# Mutating a Minibinder Against a Bacterial Ferredoxin

The target was a bacterial ferredoxin.

Target sequence: MTEPIYQKHVFICVNVREGKISCKGMELVEEMKRILNEKGIGKEIRVNKSGCLGQCALGPMIVVYPEGIWYSKVSIKDIEVIVNEHLIGGHPVERLRIR

Starting binder sequence: GEEPFSAEERREFFAALIDLAAGSREAARAAREALRLLRGAEDPEDRRAFFRMIVRRNFPSPRQRRFLERGFDHIVGDEASWDELERRIERLIQ

This is the structural model for those sequences.
């Protein structure tokens, strides 16, 4: 049986900067996986946990590949918007985009 | 069966990835970004799946695709290999 070839890869930074304060990236991972499952597209889009994407990055950070679109300061409520508008609809969410 | 990854095969693996990155400064910057995402992915299966997408999008030969996908397993745990690849890509950028 061949492994699936994902259409998109989403990288979500789960790194905790100093003081072990935030697991906010993990909540974003879990929320995105939940929504993708609900919509029946979890086998088309892979959500990847990532370590540091750069200490100067404005976290929480999300990168969508193959397009190379970078989002910064992503909140939990932004996840469904990203899924619906960008991952399904093909239109990057410009208010969050930094590249 | 299982194929050991010889010194020559390792050299061929790196050469293929470097040739891809060497196509332009834009290609080299994209390669640096992809490599950072690849190294930063915490789940080994995530790294493998992402590498497979990179290979399938950039190498049309099925034989070369299979070679690169197999070779990935041999370098994924070797920090010196990752460090060398990053250094070579950075030289392409400047």
């Amino acid at each position: 049986m061949t492994e699936p070839i994902y259409q998109k890869h989403v990288f979500i930074c789960v790194n905790v900067r100093e003081g072990k304060i935030s697991c906010k990236g993990m909540e974003l991972v879990e929320e995105m996986k939940r929504i993708l499952n609900e919509k029946g597209i979890g086998k088309e889009i892979r959500v990847n946990k990532s370590g540091c994407l750069g200490q100067c990055a404005l976290g929480p950070m999300i990168v969508v590949y193959p397009e190379g679109i970078w989002y910064s300061k992503v909140s939990i409520k932004d996840i469904e918007v990203i899924v619906n508008e960008h991952l399904i609809g093909g239109h990057p969410v410009e208010r969050l985009r930094i590249r | 069966g299982e194929e050991p990854f010889s010194a020559e095969e390792r050299r061929e693996f790196f050469a293929a990835l470097i040739d891809l990155a060497a196509g332009s400064r834009e290609a080299a910057r994209a390669a640096r970004e992809a490599l950072r995402l690849l190294r930063g992915a915490e789940d080994p299966e995530d790294r493998r799946a992402f590498f497979r997408m990179i290979v399938r999008r950039n190498f049309p030969s099925p034989r070369q695709r299979r070679f690169l996908e197999r070779g990935f397993d041999h370098i994924v745990g070797d920090e010196a290999s990752w460090d060398e690849l990053e250094r070579r890509i950075e030289r392409l950028i400047q």

All structures and binding changes described here were computed from modelled interfaces rather than measured.

## 1. Alanine 34 to proline and glutamate 45 to alanine

In the starting binder, Ala34 in helix 2 grazed target Tyr65, and Glu45 in helix 3 grazed target Arg46. Mutating them to proline and alanine, respectively, was predicted to be beneficial, and this variant became the parent.

Pro34 packed against target Tyr65, while Ala45 only brushed target Glu3 and Arg46. Elsewhere, binder Arg52 gained a hydrogen bond to the backbone of target Glu3, and binder Leu37 lost its packing against target Val63. The proline ring may have offered the tyrosine more nonpolar surface, but this variant alone could not separate the two mutations.

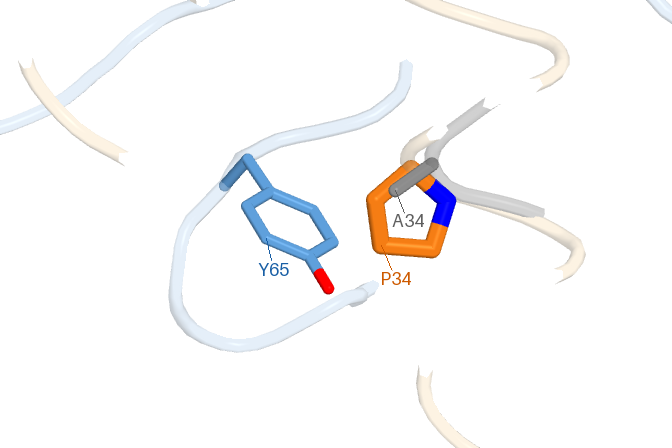
Alanine 34 to proline beside target Tyr65, with the old side chain in gray, the new one in orange and the target in blue. In every panel, a dashed line is a polar contact in that particular model; the text follows the consensus of the predictions, so the two can differ.

## 2. Methionine 53 to phenylalanine

The parent's Met53, in helix 3, lay against target His9 and Pro66. With phenylalanine in its place, predicted binding was improved, and the mutation was carried forward.

Phe53 kept those contacts and also reached target Tyr65. Binder Glu42 gained packing against target Gly51, while binder Arg56 lost its contact with target Ile5. A broad, rigid ring probably filled this partly aromatic patch better than flexible methionine did.

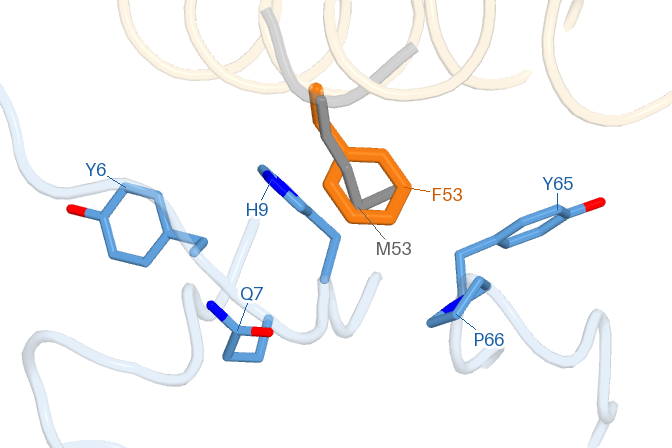
Methionine 53 to phenylalanine, with target Tyr6, Gln7, His9, Tyr65 and Pro66.

## 3. Aspartate 46 to serine and phenylalanine 50 to histidine

Both mutations fell in helix 3. Binder Asp46 formed a salt bridge with target Arg46, rested against target Asn48 and hydrogen-bonded to the backbone of target Lys49. Binder Phe50 sat against target His9, Phe11 and Tyr65. The result was a large predicted loss, and the parent was retained.

The variant could not be placed reliably on the target. Serine removed a charge and histidine put a polar ring into an aromatic cluster, so either or both could have been responsible.

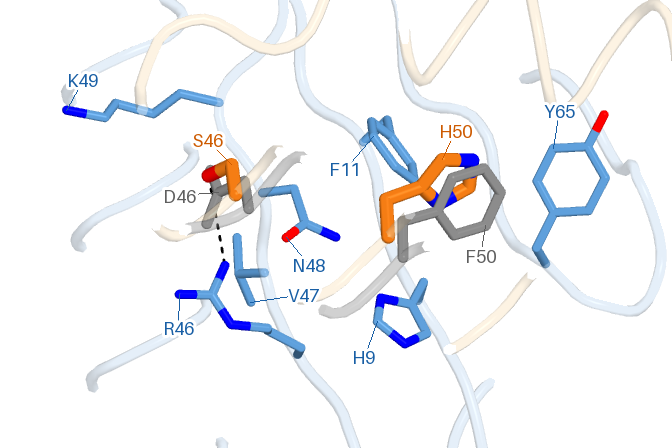
Aspartate 46 to serine and phenylalanine 50 to histidine, with target His9, Phe11, Arg46, Asn48, Lys49 and Tyr65.

## 4. Aspartate 43 to threonine and aspartate 46 to proline

Binder Asp43, in the loop before helix 3, lightly touched target Lys49, while binder Asp46 engaged target Arg46, Asn48 and Lys49. The double mutant was expected to be a much weaker binder and was discarded.

No dependable binding arrangement emerged. Proline could not form the salt bridge and may also have distorted the helix, although a contribution from Thr43 could not be excluded.

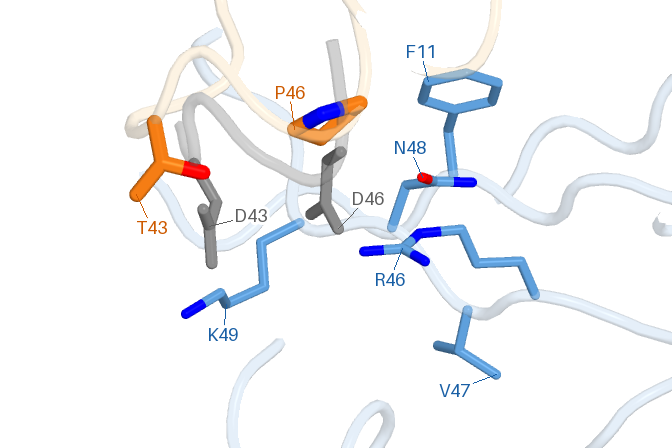
Aspartate 43 to threonine and aspartate 46 to proline, overlaid on the parent's pose, with target Phe11, Arg46, Val47, Asn48 and Lys49.

## 5. Arginine 57 to valine

Binder Arg57, farther along helix 3, leaned against target Pro66. Predicted affinity was lower with valine, so arginine stayed.

Val57 made no consistent contact with the target. Arginine can pack through its long side chain as well as carry charge, and valine probably lacked the reach and shape to replace it.

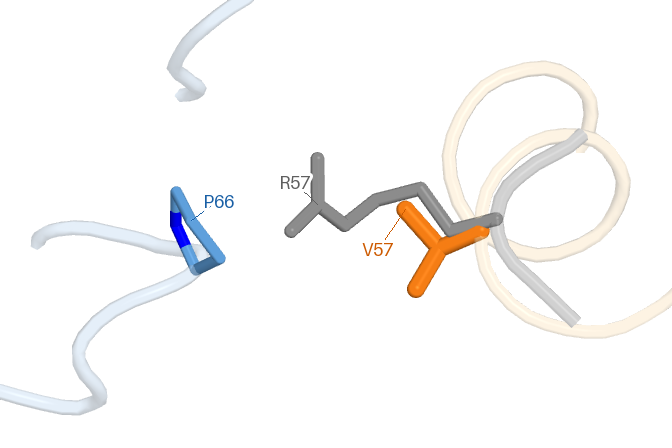
Arginine 57 to valine, with target Pro66.

## 6. Leucine 37 to glutamine and phenylalanine 53 to isoleucine

Binder Leu37, in helix 2, packed against target Phe11 and Tyr65, and binder Phe53 covered target His9, Tyr65 and Pro66. Together, the mutations were predicted to be strongly deleterious, and neither was kept.

The modelled complex was too uncertain to assign contacts. Glutamine brought a polar amide to a hydrophobic patch, and isoleucine removed an aromatic face. Both were plausible costs, but their shares were unresolved.

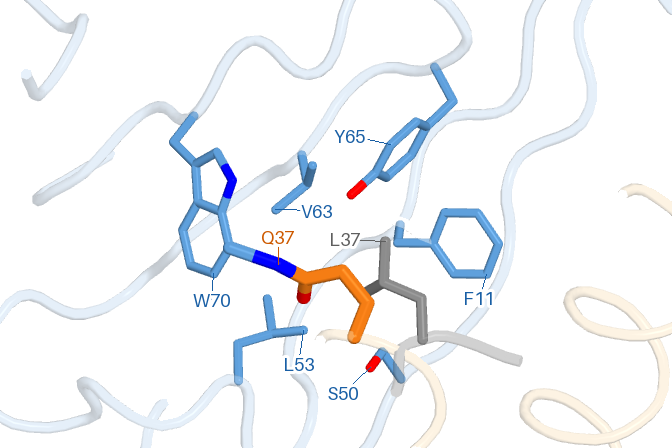
Leucine 37 to glutamine, with target Phe11, Ser50, Leu53, Val63, Tyr65 and Trp70.

## 7. Arginine 52 to glutamine

In the parent, Arg52 of helix 3 formed a salt bridge with target Glu3. Glutamine left predicted binding essentially unchanged and was not adopted.

Gln52 only skimmed target Glu3. The salt bridge apparently contributed little, perhaps because water competes well for charges near the end of a chain.

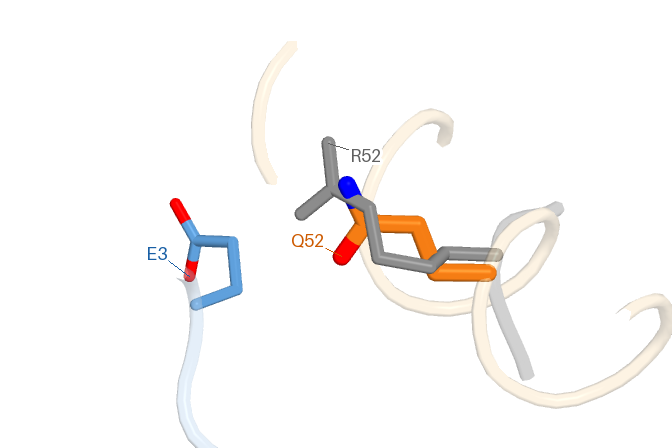
Arginine 52 to glutamine, with target Glu3.

## 8. Glutamate 33 to alanine

Binder Glu33, in helix 2, hydrogen-bonded to target Tyr65 and Trp70, packed against that tryptophan and formed a salt bridge with target Arg99. Shortening it to alanine was predicted to be neutral, and the parent stood.

Ala33 kept only faint contact with the two aromatic residues. The glutamate's interactions may have done little more than repay the cost of stripping water from its carboxylate.

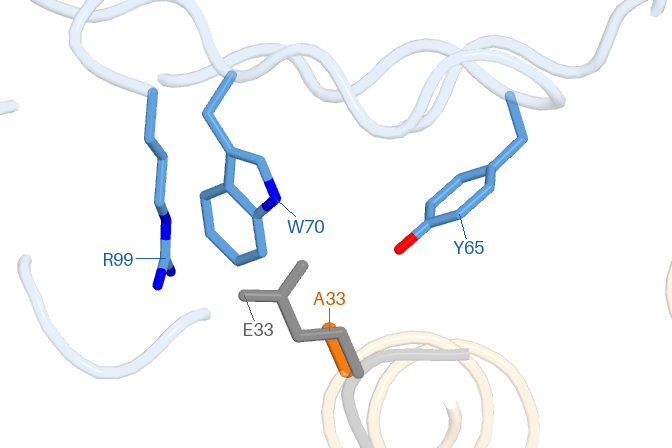
Glutamate 33 to alanine, with target Tyr65, Trp70 and Arg99.

## 9. Alanine 45 to isoleucine

Binder Ala45, early in helix 3, made only glancing contact with target Arg46. Predicted binding was sharply reduced by isoleucine, and the variant was set aside.

Ile45 brushed target Glu3 and Arg46, but packing was lost between binder Glu42 and target Gly51, and between binder Ala49 and target Arg46. A beta-branched side chain suits a helix less well than alanine and may have shifted these neighbors.

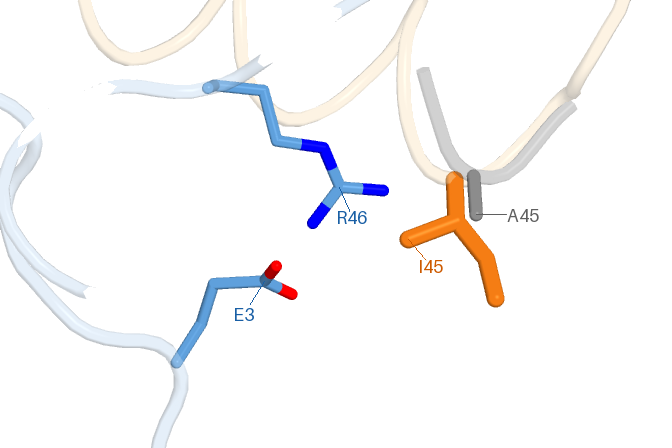
Alanine 45 to isoleucine, with target Glu3 and Arg46.

## 10. Glycine 40 to serine

Binder Gly40, at the end of helix 2, shared a backbone-to-backbone hydrogen bond with target Gly51. The serine variant had about the same predicted affinity and did not replace the parent.

Ser40 preserved that bond and added a hydrogen bond to target Ser50. The site evidently had room for a small side chain, but the new bond may merely have replaced one with water.

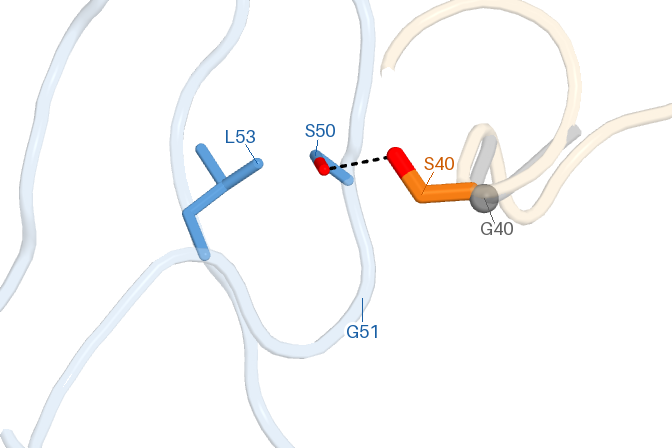
Glycine 40 to serine, with target Ser50, Gly51 and Leu53.

## 11. Alanine 41 to leucine

Binder Ala41, in the loop between helices 2 and 3, lay just within reach of target Lys49 and Ser50. Leucine produced a predicted gain, and this variant became the parent.

Leu41 packed against target Phe11 and Asn48, and binder Glu33 gained packing against target Tyr65. Meanwhile, binder Glu42 lost its backbone hydrogen bond to target Lys49 and its packing against target Lys49 and Ser50. Covering more of the hydrophobic Phe11 ring probably outweighed those losses.

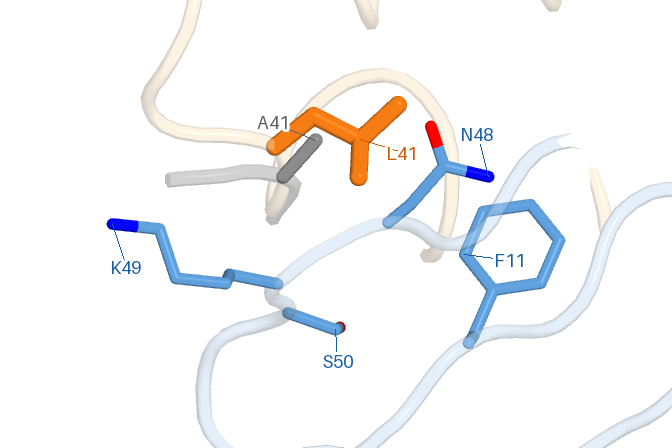
Alanine 41 to leucine, with target Phe11, Asn48, Lys49 and Ser50.

## 12. Phenylalanine 50 to leucine

Binder Phe50 nestled among target His9, Phe11 and Tyr65. With leucine there, predicted affinity was far lower, and phenylalanine was retained.

The variant had no well-defined position on the target. Because leucine is also hydrophobic, the site seemed to need the size and flat face of phenylalanine. This also made His50 a credible contributor to the loss in variant 3.

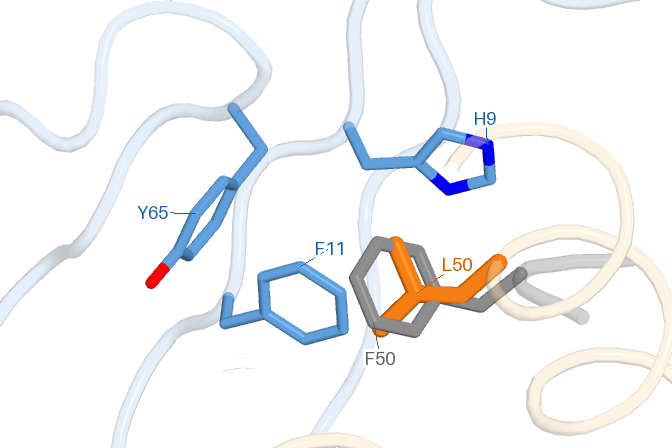
Phenylalanine 50 to leucine, with target His9, Phe11 and Tyr65.

## 13. Aspartate 46 to tryptophan

Binder Asp46 paired its charge with target Arg46 and rested against target Asn48. Tryptophan was predicted to be highly deleterious and was not kept.

No reliable complex was obtained. Loss of the salt bridge would fit all three replacements at this position, although the bulky indole may also have clashed, and serine and proline had each come with another mutation.

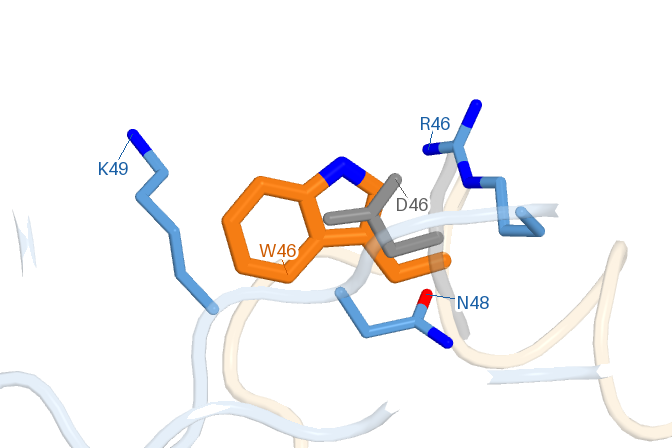
Aspartate 46 to tryptophan, with target Arg46, Asn48 and Lys49.

## 14. Glutamate 33 to glutamine

In this parent, Glu33 made both hydrogen bonds and packing contacts with target Tyr65 and Trp70. The glutamine variant was expected to be a weaker binder, so glutamate remained.

Gln33 held on to target Trp70 but lost its interactions with Tyr65. That alone did not explain the result, since alanine had given up more without penalty in an earlier parent. A partly buried amide with an unsatisfied hydrogen bond may have cost more than having no polar group.

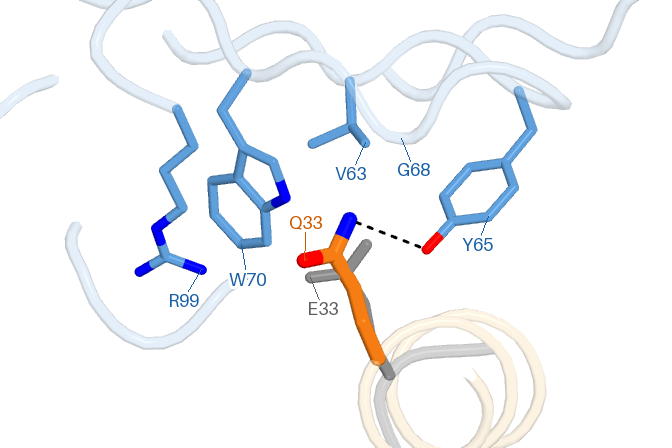
Glutamate 33 to glutamine, with target Val63, Tyr65, Gly68, Trp70 and Arg99.

## 15. Arginine 52 to histidine

Binder Arg52 now hydrogen-bonded to the backbone of target Glu3 and lay against target Ile5. Histidine brought no clear predicted gain or loss, and the parent was kept.

His52 hydrogen-bonded to target Glu3 and packed against it, while binder Phe53 gained contact with target Tyr6. As with glutamine, the result suggested a tolerant position where the particular contacts mattered little.

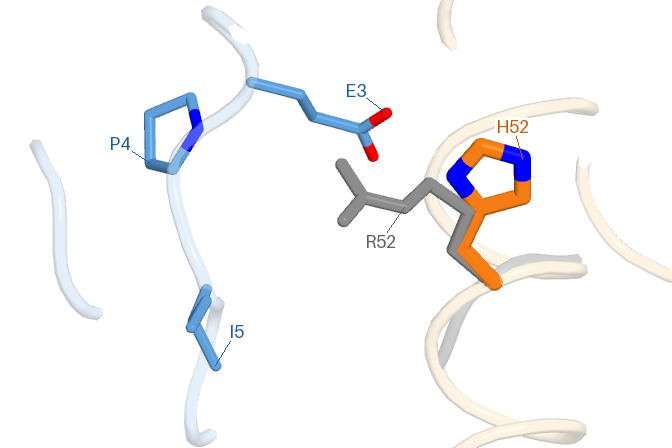
Arginine 52 to histidine, with target Glu3, Pro4 and Ile5.

## 16. Arginine 57 to methionine

Binder Arg57, still resting against target Pro66, was changed to methionine. Predicted binding was reduced, and the mutation was dropped.

Met57 found no lasting contact, and binder Ala49 lost its packing against target Tyr6. Since neither short valine nor long methionine could substitute, arginine's extra reach or its charged guanidinium group probably mattered.

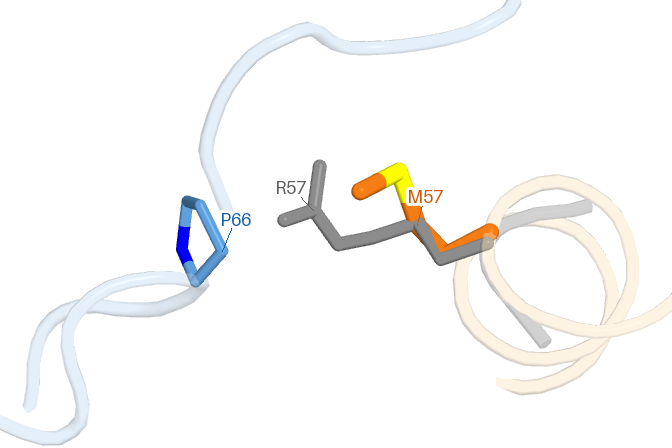
Arginine 57 to methionine, with target Pro66.

## 17. Alanine 45 to glutamate

Binder Ala45, which grazed target Arg46, was returned to the original glutamate. The reversion was predicted to be neutral, and alanine stayed.

Glu45 also made only marginal contact with the arginine, despite their opposite charges. Although the parent had since changed, this suggested that Pro34 accounted for the gain in variant 1. Alanine and glutamate both favor helices, consistent with branching having been the difficulty with isoleucine.

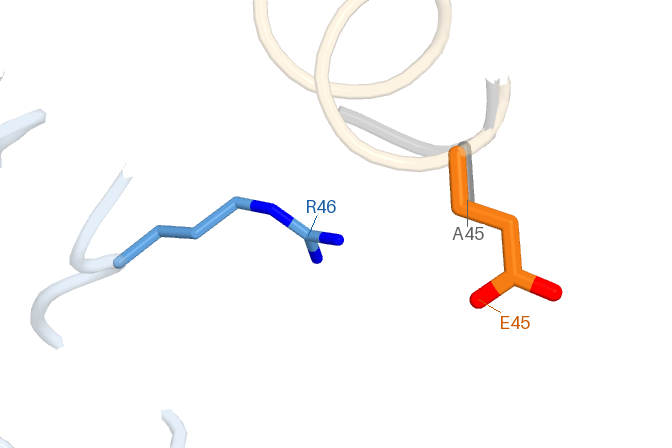
Alanine 45 to glutamate, with target Arg46.

## The final design and what the target favors

Variant 11 was the best design, with predicted binding greatly improved over the start. It carried alanine 34 to proline, alanine 41 to leucine, glutamate 45 to alanine and methionine 53 to phenylalanine.

Final binder sequence: GEEPFSAEERREFFAALIDLAAGSREAARAAREPLRLLRGLEDPADRRAFFRFIVRRNFPSPRQRRFLERGFDHIVGDEASWDELERRIERLIQ

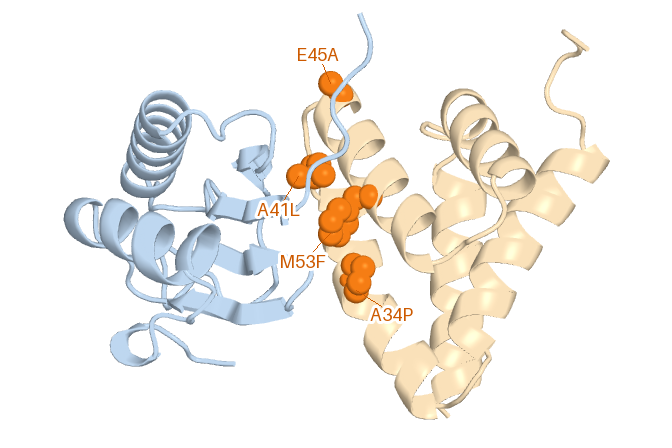
The final complex, with the target in pale blue, the binder in pale orange and the side chains that differ from the start as orange spheres.

The predictions favored close nonpolar coverage of target His9, Phe11, Tyr65 and Pro66. On the binder, that meant phenylalanine at positions 50 and 53, leucine at 41 and probably proline at 34. Binder Leu37 belonged to the same patch, although it was never mutated alone. Around this core, the predictions favored aspartate at binder position 46, facing target Arg46, and arginine at 57, reaching target Pro66. Glycine or serine at binder position 40 preserved the backbone hydrogen bond to target Gly51.

Other polar contacts appeared less important: binder position 52 accepted glutamine or histidine, 33 accepted alanine, and 45 accepted alanine or glutamate. The binder mutations that the predictions most disfavored on their own were leucine at 50, tryptophan at 46 and isoleucine at 45, followed by glutamine at 33 and valine or methionine at 57.